Q: A glutamine on one of the target's helices meets all three CDR loops of the starting nanobody. The target is a bacterial dinitrogenase iron-molybdenum cofactor biosynthesis protein, or one domain of it.

Target: MIVAVPAVAPDIDAEMDRRLGRCAYFVFVDSETGEWKAERNPGADAASGAGVLAVQTIVNGGAQALAAPDYGPNAYEALAAAGIKMYLAKSGTVREVVEKVKKGELEPVSGATSAGMHGPGHGGGRMRRW

Starting nanobody: QVQLQESGGGLVQPGGSLRLSCAASGSISSLDSVGWYRQPPGKQREWVATILNIGLILYADSVKGRFAISRDNAKNTVYLQMNDLKPEDTAVYYCNAYKDGRESWGQGTQVTVSS

Predicted structure:
């Protein structure tokens, strides 16, 4: 299974990037063979459409699953529509995160995970997050 | 490198419709994605809509429900149907394609929404 992980550098031993839409790279790992490749995320530098470019990069890289620390509502909807399995990974290197996916140690995501949607004065519905 | 040519822009009244076309120099079924951006007067270019090679379609929140992207593989053409046009939709519209880590851009077509 090809697993994508946002990364701070183009290396399987790089730290996972905390950002999904604007991460520096995606690393794609075949969880069965251990073979991997990295792609620069054009969303990192985008003035507009960063989340769309990130989803495009994940899909075109051949990912069947994604492990990331957070999923906004627009990212969750787009990745789900693309048929990509999503896992919540809080920290670690790309290699460590993929090992946890292989071992079934990560929680599957069934909805957006963005915090801060509660409380008075929030502008609900005005702009959805990627 | 694919070459892209937009057409279909023009002057339209608020509430009106226009259909933009983007003709590609090669097979659009071999592209990773095709989409539309726009640049309003005095502002930065902003994303509008994208269709991925797997058929997934994504829209900016500002155009959802009013704009529809589609493609015709036989004509190597991607369309943007723009309905219920508003003055804030006034911009130069650009076609964009992505293939093997490379972006290609058209020259743009002007859309003006004014009374």

What surrounds that glutamine?

A: It is the target's Gln56, and its helix also carries Val52, Leu53, Val55, Val59 and Asn60. Nearby lie the target's Ala78, Ala81 and Ala82. Numbering runs sequentially along each chain, with no antibody scheme, and mutations are always in the nanobody. Every structure and binding verdict here is computed, not measured.

Q: Ser33 in CDR1 hydrogen-bonds to the target's Gln56. What does Ser33→Leu do?

A: The variant is a far poorer predicted binder than the start, with no reliable pose. Leucine cannot replace the hydroxyl and may crowd the glutamine.

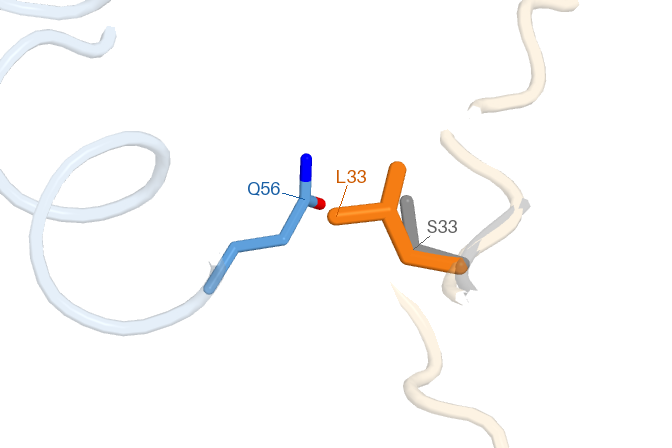
Ser33→Leu beside the target's Gln56, with the old side chain gray, the new one orange and target residues blue. In every panel, a dashed line is a polar contact in that particular model; the text goes by what most predictions agree on, which may be fewer bonds.

Q: What about Leu52→Phe, Leu56→Pro, Leu58→Lys and Tyr98→Glu together? Leu52 and Tyr98 rest on the target's Gln56, Leu56 grazes its three alanines, and Leu58 touches its Val52, Ala78 and Trp130.

A: They are predicted to impair binding severely, and the model finds no convincing complex. Lysine on a nonpolar patch could be costly, but no mutation is isolated.

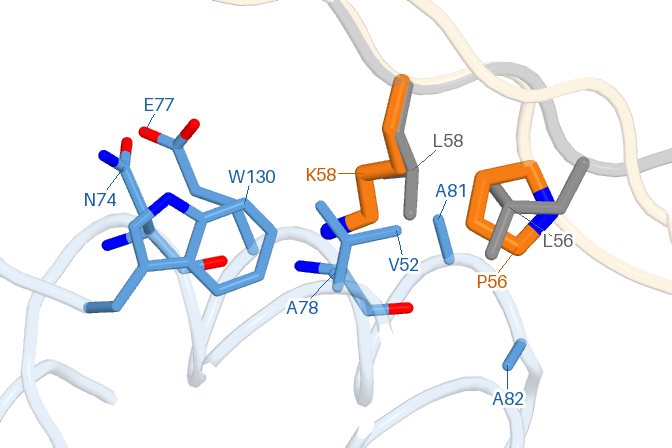
Leu58→Lys and Leu56→Pro, overlaid on the earlier pose near the target's Val52, Ala78, Ala81 and Trp130.

Q: Asn53 in CDR2 only brushes the target's Asn60. How does Asn53→Gln fare?

A: It is computed to be favorable and becomes the best design so far. The longer amide still only brushes that asparagine, while framework Asp61 gains contact with the target's Met127. These contacts do not clearly explain the gain.

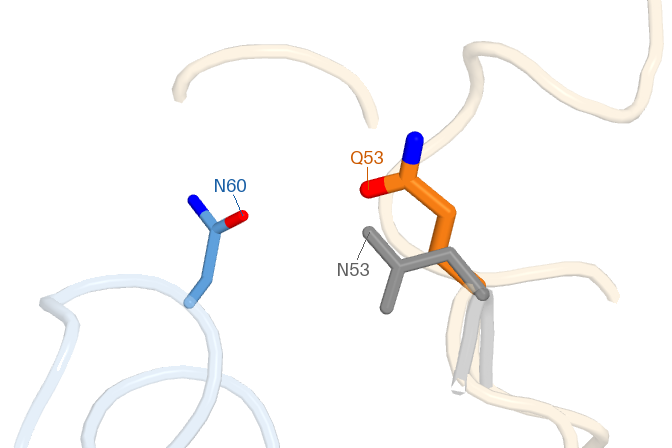
Asn53→Gln beside the target's Asn60.

Q: Take Asp32→Arg, Ser33→Gly, Leu56→Tyr and Tyr98→Trp. Asp32, Ser33 and Tyr98 all meet the target's Gln56, and Leu56 skims its Val55 and alanines.

A: The set is predicted to destabilize the complex greatly, leaving no trustworthy pose. The charge reversal, missing hydroxyl or larger rings could each contribute.

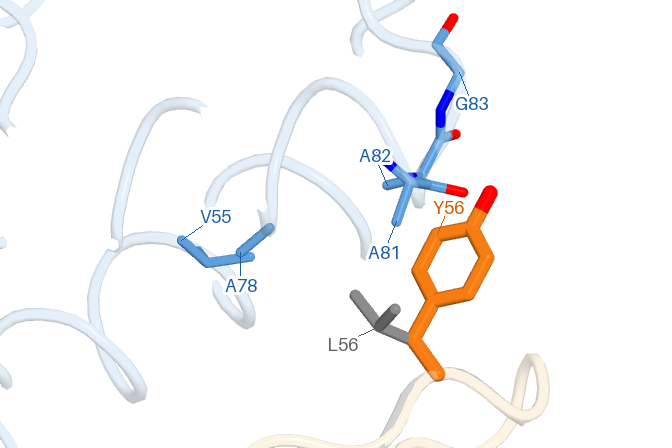
Leu56→Tyr, overlaid on the earlier pose near the target's Val55, Ala78, Ala81 and Ala82.

Q: Asp32 lies against the target's Gln56 and Asn60. What happens with Asp32→Asn alone?

A: This is a much poorer predicted binder, and its placement is uncertain. The shape hardly changes, so the carboxylate may suit the target's amides better, though the contacts cannot account for so large a loss.

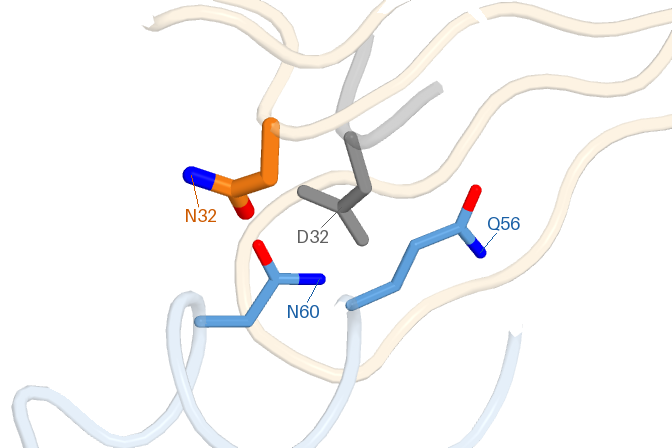
Asp32→Asn with the target's Gln56 and Asn60.

Q: And Ile54→Phe, where the CDR2 isoleucine sits on the target's Val59?

A: It is computed to be unfavorable. The ring settles on the target's Ala81 and Ala82 instead. The nanobody's Leu56 gains contact with the target's Ala78, but Asp32 leaves the target's Gln56 and Asn60, and Leu58 leaves its Val52. The extra bulk probably shifts the binder off the glutamine's helix.

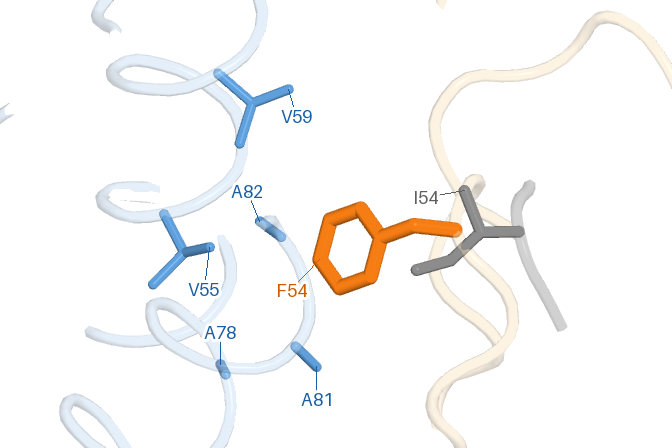
Ile54→Phe among the target's Val55, Val59, Ala81 and Ala82, with the old binder overlaid on the new pose.

Q: What does Asp32→Tyr do at the contact with the target's Gln56 and Asn60?

A: It is predicted to impair binding heavily, and no dependable pose emerges. A large neutral ring may fit poorly where a short acid sat.

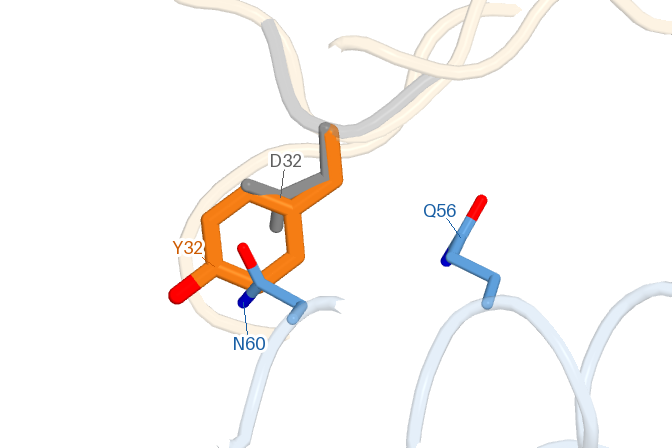
Asp32→Tyr, overlaid on the earlier pose beside the target's Gln56 and Asn60.

Q: Leu58 in CDR2 touches the target's Val52, Ala78 and Trp130. How about Leu58→Met?

A: The variant is a far better predicted binder and is now the best design so far. Methionine keeps those partners and adds the target's Val55, probably because its flexible, unbranched chain reaches further between the helices. The nanobody's Leu52 also meets the target's Val59, and Lys64 hydrogen-bonds to the target's Asn74, although Asp32 slips off its Gln56.

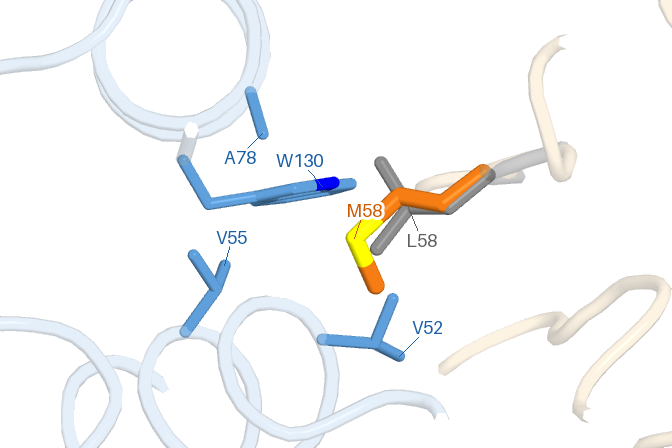
Leu58→Met among the target's Val52, Val55, Ala78 and Trp130.

Q: Consider Leu56→Val, Tyr59→Ser, Asp100→Asn and Arg102→Asp. Leu56 touches the target's Ala81, and the others have no lasting contact.

A: Together they are predicted to stabilize the complex, and all are carried forward. Val56 spans the target's three alanines, and the Ser59 backbone hydrogen-bonds to its Asn74. Positions 100 and 102 stay clear. Asp32 regains the target's Gln56 and hydrogen-bonds to its Asn60, while contacts with its Trp130 fade. Smaller side chains may let CDR2 sit closer, but the credit cannot be divided.

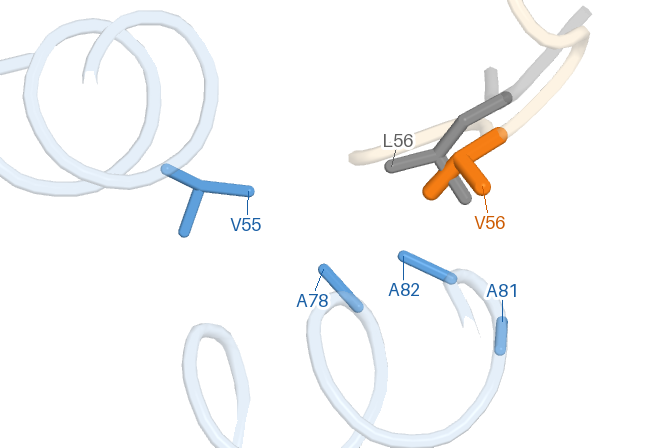
Leu56→Val near the target's Val55, Ala78, Ala81 and Ala82.

Q: Tyr98 in CDR3 covers the target's Leu53 and Gln56. What comes of Tyr98→Ala?

A: It is a poorer predicted binder than the best design so far. Alanine only grazes the glutamine, suggesting that the ring supplies useful packing against the helix.

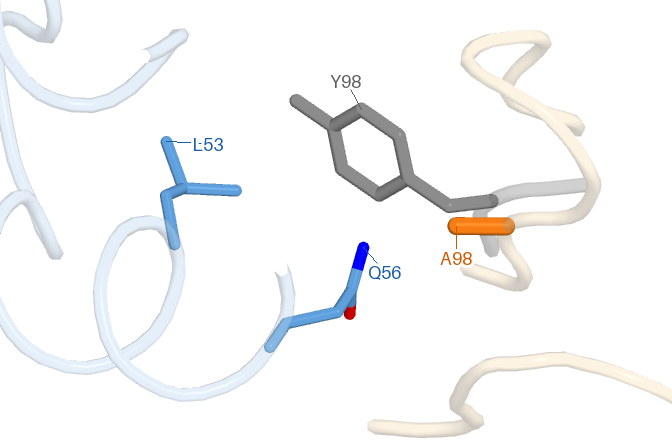
Tyr98→Ala beside the target's Leu53 and Gln56.

Q: Ser59 bonds through its backbone to the target's Asn74. What about Ser59→Arg?

A: Predicted binding is essentially unchanged, so serine stays. Arginine keeps the backbone bond, though the nanobody's Lys64 loses its own to the same asparagine. A main-chain contact plausibly depends little on the side chain.

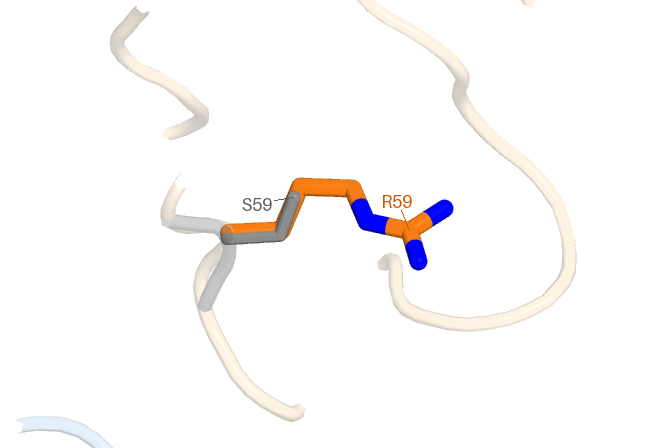
Ser59→Arg, with no target residue close enough to be drawn.

Q: How do Asp32→Leu, Thr50→Trp, Ser59→Lys and Tyr98→Phe fare together? The old residues meet, respectively, the target's Gln56 and Asn60, its Val52, its Asn74, and its Leu53 and Gln56.

A: The combination is computed to be strongly unfavorable, with no credible pose. Leucine cannot keep aspartate's hydrogen bond, and tryptophan may be too large, but neither is tested alone.

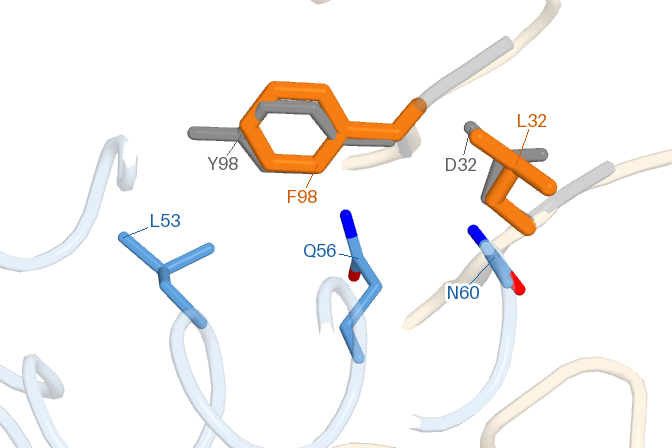
Asp32→Leu and Tyr98→Phe, overlaid on the earlier pose near the target's Leu53, Gln56 and Asn60.

Q: Take Ser33→Thr, Ile54→Val, Met58→Val and Tyr98→Gln. Ser33 and Tyr98 meet the target's Gln56, while Ile54 and Met58 reach its valines and alanines.

A: A much poorer predicted binder results, and it cannot be placed reliably. Shortening several packing side chains at once may leave gaps.

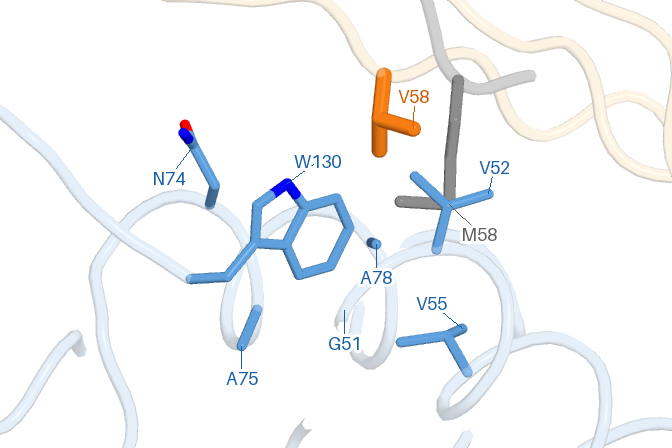
Met58→Val near the target's Val52, Val55, Asn74 and Ala78.

Q: And Asp32→Phe, Ser33→Pro, Ile54→Asn and Ser59→Asn? Asp32, Ser33 and Ser59 hydrogen-bond to the target's Asn60, Gln56 and Asn74, and Ile54 touches its Val59 and Ala82.

A: They are predicted to destabilize the complex sharply. The nanobody docks differently, with Pro33 against the target's Val52 and Gln56 and the other new residues making only glancing contact. Losing those hydrogen bonds may contribute.

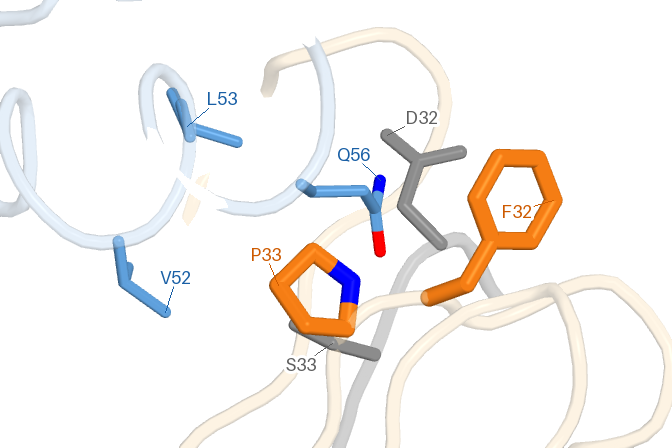
Ser33→Pro and Asp32→Phe near the target's Val52, Leu53 and Gln56, with the old binder overlaid on the new pose.

Q: Asp32 touches the target's Gln56 and hydrogen-bonds to its Asn60. What does Asp32→Ala do?

A: It is predicted to impair binding. Alanine keeps the glutamine contact but loses the asparagine, which probably explains the cost. The pose survives, so charge is not essential here, and why Asp32→Asn fared so badly in an earlier design remains unclear.

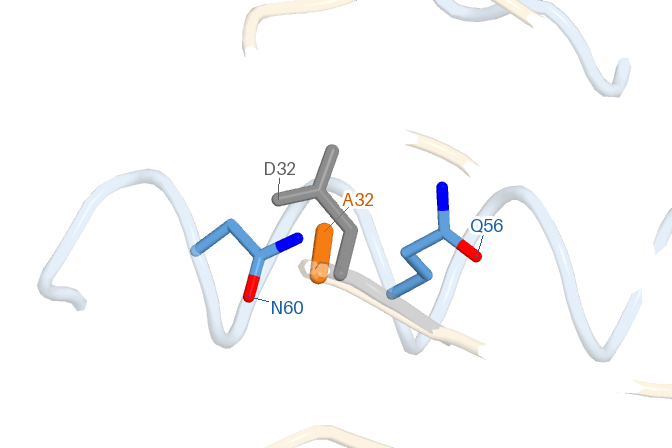
Asp32→Ala with the target's Gln56 and Asn60.

Q: What about Ser33→Tyr, Leu52→Gln, Ser59→His and Tyr98→Glu? Ser59 bonds to the target's Asn74, and the rest surround its Gln56.

A: This variant is computed to be highly unfavorable and has no clear pose. Rebuilding so much around the glutamine probably spoils the fit.

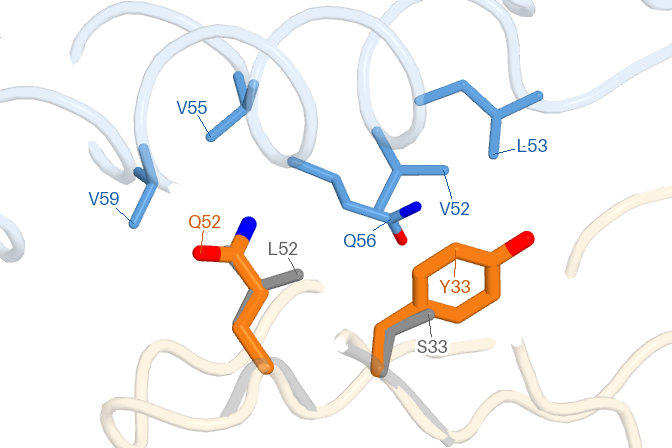
Leu52→Gln and Ser33→Tyr, overlaid on the earlier pose near the target's Val52, Gln56 and Val59.

Q: Consider Thr50→Ile, Ile54→Val, Ser59→Gly and Tyr98→Ser. The old residues meet, respectively, the target's Val52, its Val59 and Ala82, its Asn74, and its Leu53 and Gln56.

A: Together they are predicted to impair binding greatly, and the docking is unresolved. Losing the tyrosine ring probably contributes, as with Tyr98→Ala, but may not explain it all.

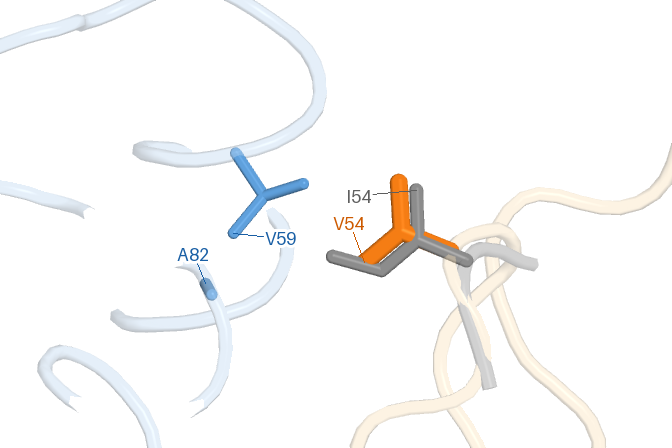
Ile54→Val, overlaid on the earlier pose beside the target's Val59 and Ala82.

Q: Which design is best overall?

A: The one carrying Asn53→Gln, Leu56→Val, Leu58→Met, Tyr59→Ser, Asp100→Asn and Arg102→Asp. It is a far better predicted binder than the start, with a confidently modelled interface.

Final nanobody: QVQLQESGGGLVQPGGSLRLSCAASGSISSLDSVGWYRQPPGKQREWVATILQIGVIMSADSVKGRFAISRDNAKNTVYLQMNDLKPEDTAVYYCNAYKNGDESWGQGTQVTVSS

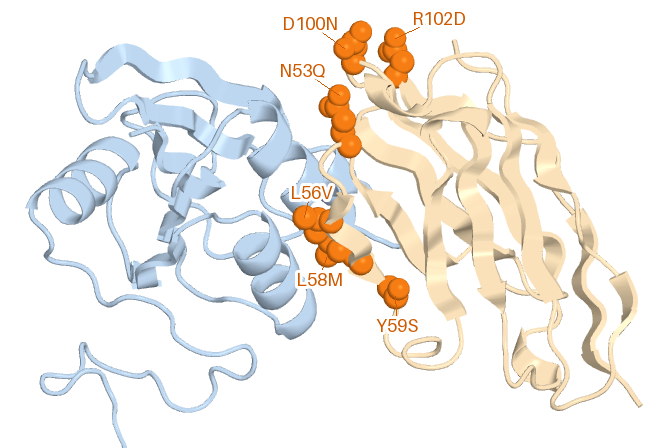
The final complex, with the target pale blue, the nanobody pale orange and side chains that differ from the start as orange spheres.

Q: What does this target want from a binder?

A: The predictions favor enclosing the target's Gln56 with a small hydrogen-bonding Ser33, a short acidic Asp32 that also reaches the target's Asn60, and packing from Leu52 and aromatic Tyr98.

On the target's valines and alanines, they favor aliphatic side chains: flexible Met58 above all, with Ile54 and Val56, though that valine is never tested alone. Trp47 and Thr50 cover the target's Val52, and Lys64 pairs with its Asn74 and Glu77. Position 59 binds through its backbone and accepts serine or arginine.

The predictions argue against replacing Asp32, adding bulk at 33 or 54, removing the ring at 98, or changing several of the glutamine's partners at once.